The target is a DUF7683 domain-containing protein from Streptomyces, or possibly one domain of it.

Target sequence: MSCLITSYRIDSDFPDGETDVSDLDVRVLADLIGVPTDRLVDVYRLEERHTAVLGPLTGIEFDLGTREYFLEAVAD

Starting nanobody, numbered sequentially along the chain: QVQLQESGGGLVQAGGSLRLSCAASEHSSKIFVLGWFRQAPGKEREFVAAISTASGSTYYADSVKGRFTISRDNAKRTQYLQMSSLKPEDTAVYYCAAGRGFDGSEEEEYYDYWGQGTQVTVSS

The predicted pose of the binder on its target:
Amino acid sequence: MSCLITSYRIDSDFPDGETDVSDLDVRVLADLIGVPTDRLVDVYRLEERHTAVLGPLTGIEFDLGTREYFLEAVAD
Amino acid sequence: QVQLQESGGGLVQAGGSLRLSCAASEHSSKIFVLGWFRQAPGKEREFVAAISTASGSTYYADSVKGRFTISRDNAKRTQYLQMSSLKPEDTAVYYCAAGRGFDGSEEEEYYDYWGQGTQVTVSS
């Protein structure tokens, strides 16, 4: 399974950044999103409750005032 | 509202090459996948290729693997389809599309925005 956290400026429809988070435990990601691990295969918008957890785990500096972030999960 | 505009279609001899381009107008909705579909006369529209906007991961229909290459330039809001070793059976109207992406990127239902199509004709 491949997982990315992607970033988009609020006023842009194309992304300006990505971070590979495939080394995180998929169970942690699925639990955070609120789906079973075998259903974590989509694009999920990240809210403050998600970024508060993911920031320390990934080292990403989230800035929800200027960007939107998404977890993009792709089955291998 | 996103508008997609294809260009680069035309008439080419078998074995030849064409490069299709698709430019997107600015829009507030996020685009996660870019794709190409094609429809030959009397046939259903079929998947050709897709690329993730963020990762750049690519997916191809078996019929075009090794001959077609999809790419994107996020800063220019443009995707490209490089077609090589063209065959008469590649003759079709080619549509660019944009939408949500994941393993189902081959399915039209995951694409929210579509171009008008550009004709590619491959003569023998």

Every structure and outcome below comes from a computed prediction of the interface, not from an experiment.

## Mutant 1: position 103

The first replacement is D to L at position 103, in the binder's CDR3, where the aspartate only grazes target V74. It is predicted to be tolerated, with no real change in rank, and is not kept. The leucine finds no lasting partner, although neighbouring binder F102 now rests against target D42.

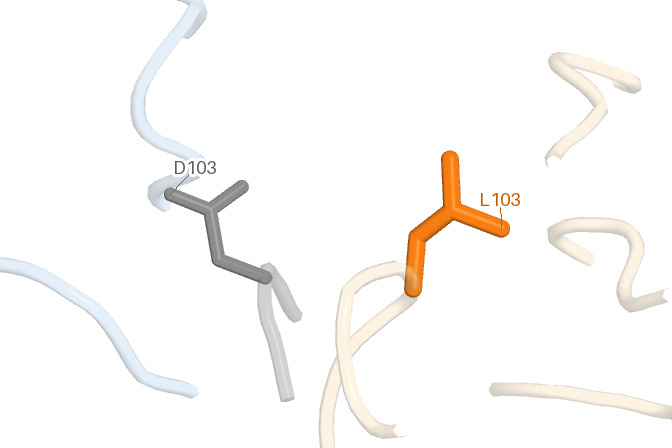
D to L at position 103, with the old binder overlaid on the new pose; old side chains are gray, new ones orange and target residues, where drawn, blue. The close-ups each come from a single predicted structure, whose polar contacts are dashed; the text goes by what most predictions agree on, which may be fewer bonds.

## Mutant 2: position 100

R to Q at position 100 removes a CDR3 charge that lightly brushes target V43. The mutant ranks lower, so arginine stays. No reliable binding pose emerges, and so faint an original contact does not explain the loss.

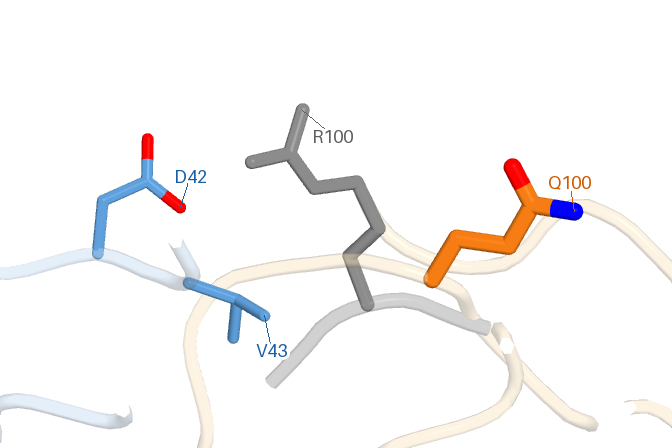
R to Q at position 100, overlaid on the earlier pose, with target D42 and V43.

## Mutant 3: position 110

Y to G at position 110 deletes a CDR3 ring that has no consistent contact with the target. This mutant ranks higher and becomes the best design so far. Glycine makes no steady contact either. Binder F102 settles against target D42, but it does so without benefit in mutant 1, so the contacts leave the gain unexplained.

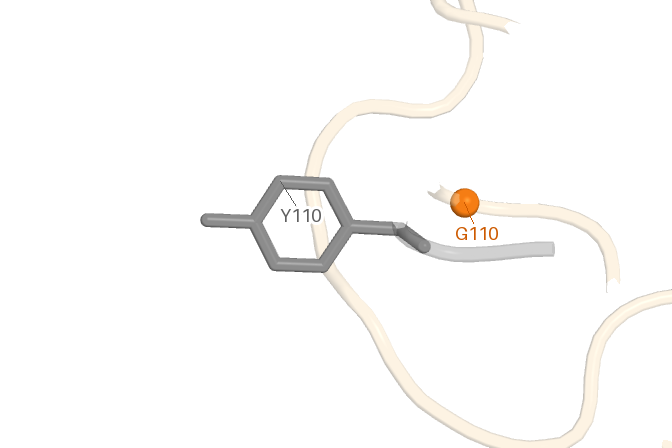
Y to G at position 110, with no target residue near enough to draw.

## Mutant 4: position 32

F to L at position 32 alters a CDR1 residue that lies against target Y8, V43 and F70. The result is a large predicted loss, and the binder can no longer be placed with confidence. Leucine is hydrophobic too, but probably lacks the reach and flat face that this largely aromatic patch favors.

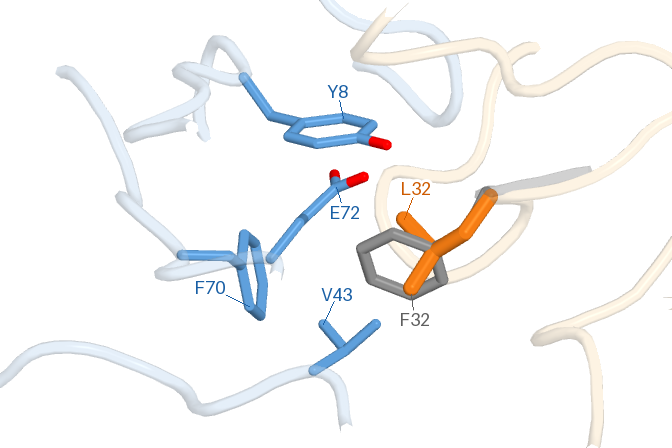
F to L at position 32, overlaid on the earlier pose, with target Y8, V43, F70 and E72.

## Mutant 5: position 31

The replacement is I to G at position 31, in CDR1. The isoleucine packs against target D13 and F14, while its backbone hydrogen-bonds to target Y8 and the D13 backbone. Glycine is predicted to be severely damaging and leaves no dependable pose. It could form the same backbone bonds, but its flexibility and missing side chain may unsettle the loop that presents them.

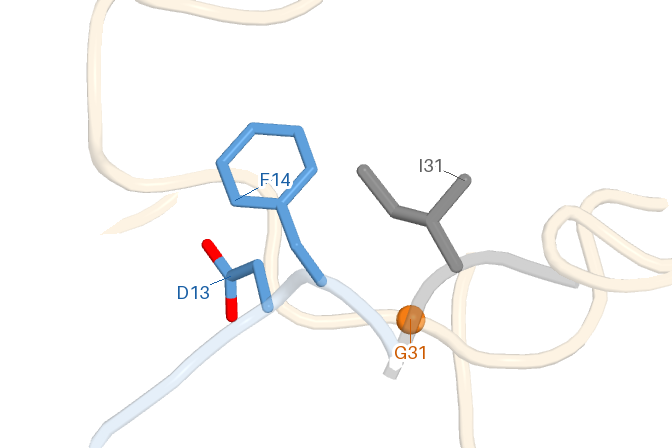
I to G at position 31, with target D13 and F14.

## Mutant 6: position 54

A to I at position 54 enlarges a CDR2 side chain that sits against target T6 and P15. The mutant ranks far lower than the best design so far, and its placement is uncertain. A space that suits a methyl group probably cannot hold a bulky, branched one.

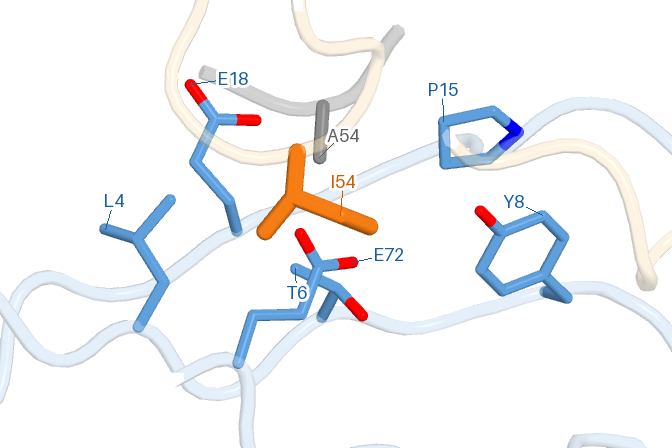
A to I at position 54, overlaid on the earlier pose, with target residues including T6, P15 and E72.

## Mutant 7: position 29

S to P at position 29 changes a CDR1 residue in only glancing contact with target D13. A large predicted loss follows, with no convincing pose. Proline restricts the backbone and lacks an amide hydrogen, so it may distort the loop just ahead of binder K30, I31 and F32.

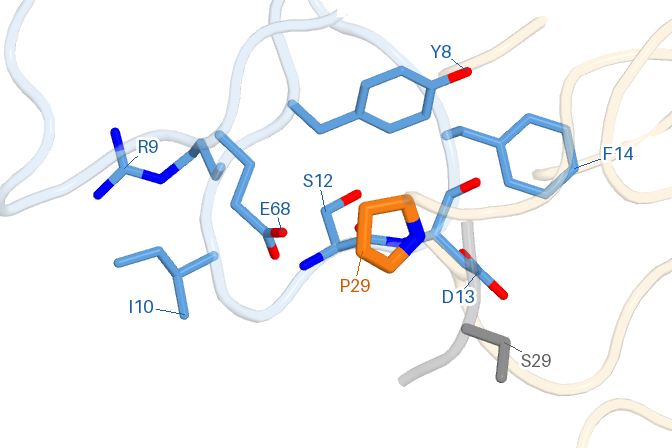
S to P at position 29, overlaid on the earlier pose, with target residues including S12, D13 and F14.

## Mutant 8: position 52

S to R at position 52 lengthens a CDR2 side chain that scarcely reaches target E72. The replacement is predicted to be advantageous and is carried forward with G110. Arginine forms a salt bridge with target E72 and leans on V74. Its length and positive charge likely let it engage a carboxylate that serine leaves unused.

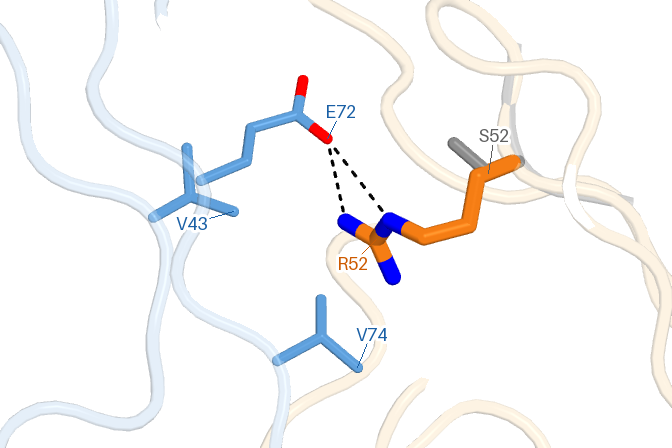
S to R at position 52, with target V43, E72 and V74.

## Mutant 9: position 103

D to L at position 103 returns in the new background, where the aspartate skims target V41. The rank is about the same, and the best design so far stands. Leucine has no stable contact, and binder R100 loses a salt bridge to target D42 and a hydrogen bond to the V43 backbone, apparently at little net cost.

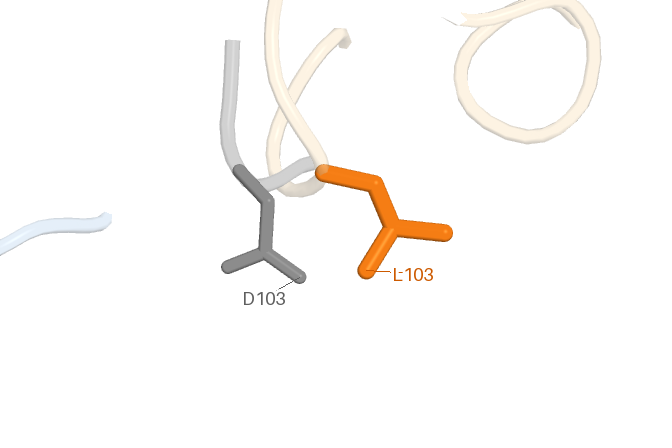
D to L at position 103, with the old binder overlaid on the new pose and no target residue near enough to draw.

## Mutant 10: position 54

A to Q at position 54 puts a long polar side chain where alanine meets target T6 and P15. It is predicted to be highly damaging, and no trustworthy pose is found. Since glutamine and isoleucine fare alike despite their different polarity, size is the likely problem.

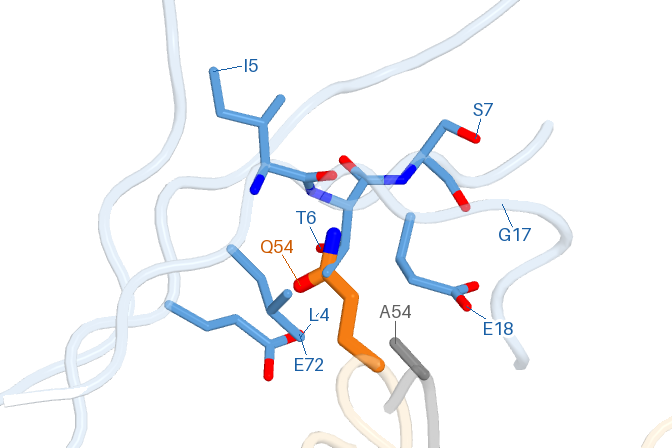
A to Q at position 54, overlaid on the earlier pose, with target residues including T6, E18 and E72.

## Mutant 11: positions 54, 102 and 105

Three replacements come together: A to S at position 54 in CDR2, with F to L at position 102 and S to I at position 105 in CDR3. Beforehand, the alanine touches target T6 and P15, the phenylalanine lies on target D42, and the serine has no regular partner. The mutant ranks far higher, and all three are kept.

Binder S54 stays against target T6 and adds a hydrogen bond to E72. Binder L102 hydrogen-bonds through its backbone to target D42 and covers V43, E72 and V74, while binder I105 remains unengaged. Elsewhere, framework N74 gains a hydrogen bond to the target P15 backbone, binder R100 gives up its bonds to target D42 and V43, and binder D103 comes close to the like charge of target D42.

A hydroxyl small enough to fit and a leucine seated on two valines are both plausible sources of the gain, but no replacement can be credited alone.

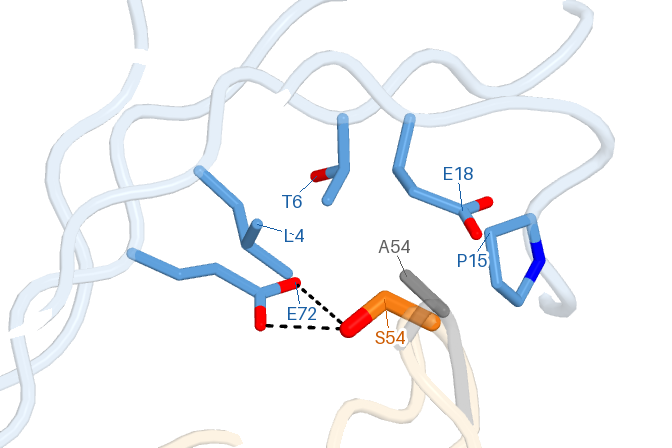
A to S at position 54, with target L4, T6, P15, E18 and E72.

## Mutant 12: positions 32, 59 and 101

This mutant combines F to Y at position 32, Y to K at position 59 and G to V at position 101, one in each CDR. The phenylalanine contacts target Y8, V43, F70 and E72, whereas the tyrosine only brushes target V74, and the glycine D42 and V43. Together they bring a large predicted loss.

Binder Y32 keeps only target V43, and K59 and V101 hold no steady contacts. Hydrogen bonds from binder K30, I31 and L102 to target R9, Y8 and D42, respectively, also disappear. The added hydroxyl may push the ring out of its seat, though the other replacements could contribute.

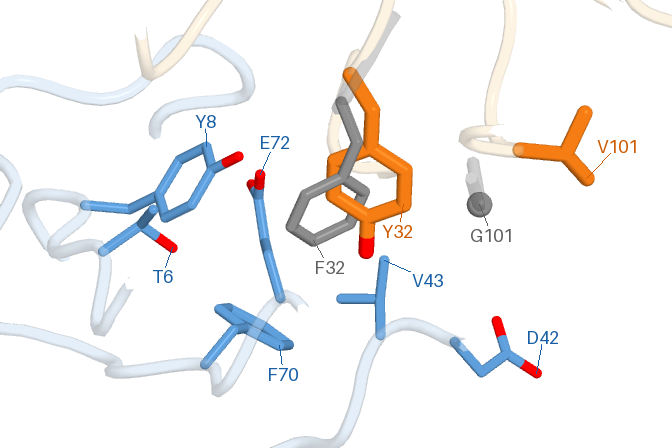
F to Y at position 32 and G to V at position 101, with target residues including Y8, D42, V43 and F70.

## Mutant 13: position 103

D to L at position 103 now removes a negative charge lying close to target D42. The mutant ranks about level with the best design so far and is not adopted. Leucine packs against target V41 and D42, and binder H27 gains a hydrogen bond to target D13. With similar results in three backgrounds, neither the charge nor the added packing seems to matter much here.

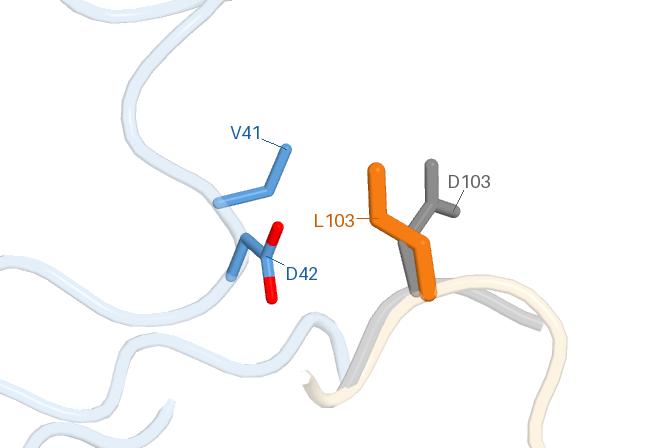
D to L at position 103, with target V41 and D42.

## Mutant 14: positions 32, 101 and 103

F to I at position 32 accompanies G to D at position 101 and D to Y at position 103. The phenylalanine occupies the patch around target Y8 and F70, the glycine grazes target D42 and V43, and the aspartate lies near D42. The combination is predicted to be strongly damaging.

Binder I32 retains only target V43, D101 presses against the like-charged target D42, and Y103 hardly reaches that residue. Binder L102 loses target E72, although the binder S55 backbone gains a hydrogen bond to target E18. Lost aromatic packing and charge repulsion are likely causes that cannot be separated here.

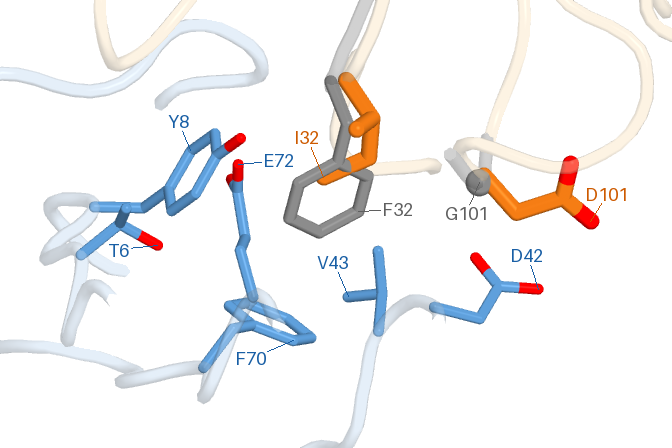
F to I at position 32 and G to D at position 101, with target residues including Y8, D42, V43 and F70.

## Mutant 15: positions 31, 53 and 54

The replacements are I to H at position 31, T to N at position 53 and S to A at position 54. The isoleucine's backbone bonds to target Y8 and D13, the CDR2 threonine rests on target F14 and P15, and the serine engages target T6 and E72. This mutant ranks far lower and has no well-defined pose. Alanine at 54 is compatible with earlier poses, so suspicion falls more on the other two replacements, though neither is tested alone.

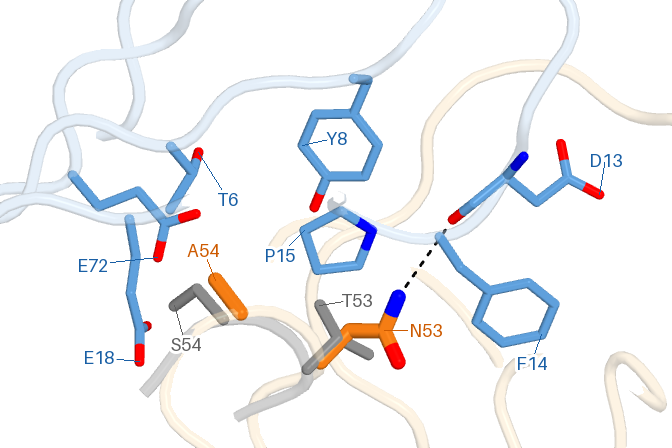
S to A at position 54 and T to N at position 53, with target residues including T6, F14, P15 and E72.

## Mutant 16: positions 29, 30 and 53

S to D at position 29 joins K to Y at position 30 and T to I at position 53. The serine brushes target D13, and the threonine touches target F14 and P15. The CDR1 lysine lies along target Y8, E68 and F70, forms a salt bridge with E68, and hydrogen-bonds to the backbones of R9, I10 and S12.

The predicted loss is large, and no reliable pose remains. Tyrosine probably cannot reproduce the lysine's network, and the new aspartate may repel target D13, but each replacement's share is unknown.

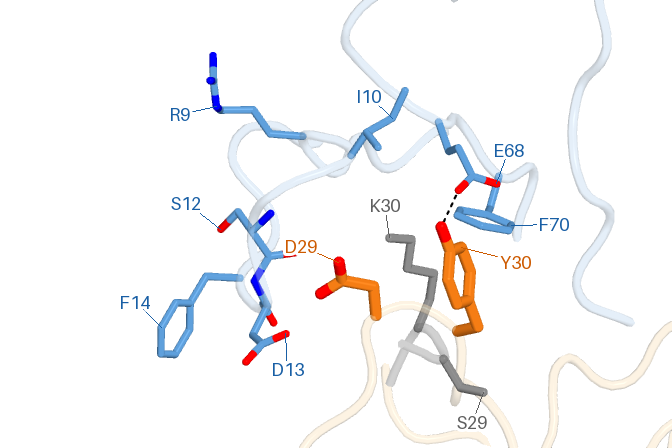
K to Y at position 30 and S to D at position 29, with target residues including R9, I10, S12, D13 and E68.

## What the predictions favor

The best design overall is mutant 11, which ranks far higher than the start and carries the new residues R52, S54, L102, I105 and G110.

Final sequence: QVQLQESGGGLVQAGGSLRLSCAASEHSSKIFVLGWFRQAPGKEREFVAAIRTSSGSTYYADSVKGRFTISRDNAKRTQYLQMSSLKPEDTAVYYCAAGRGLDGIEEEEGYDYWGQGTQVTVSS

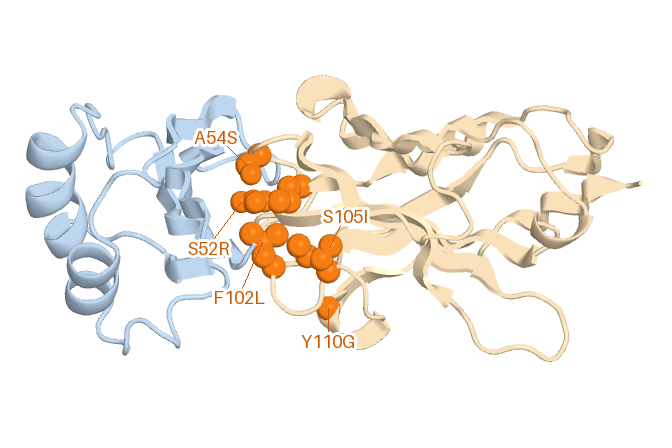
The final complex, with the target pale blue, the binder pale orange and side chains that differ from the start as orange spheres.

The predictions favor an intact CDR1: lysine at 30 to link target E68 with the nearby loop backbone, isoleucine at 31 with its backbone bonds, and phenylalanine at 32 on target Y8, V43 and F70. Around this core, binder A24, L34, T53, N74 and R77 contact target F14, while binder H27 and R77 engage target D13.

In CDR2, they favor a long positive side chain at 52 facing target E72, and a small one at 54, where serine can bond to the same glutamate. In CDR3, they favor arginine over glutamine at 100 and glycine over tyrosine at 110, for unclear reasons. Leucine at 102 fits target V43 and V74, though its support, like that for binder S54 and I105, comes from a combined mutant. Position 103 accepts aspartate or leucine.

The predictions disfavor proline at 29, glycine at 31, bulk at 54 and every tested departure from phenylalanine at 32. With less certainty, since only combined mutants test them, they also argue against giving up lysine at 30 or placing an acid at 101 beside target D42.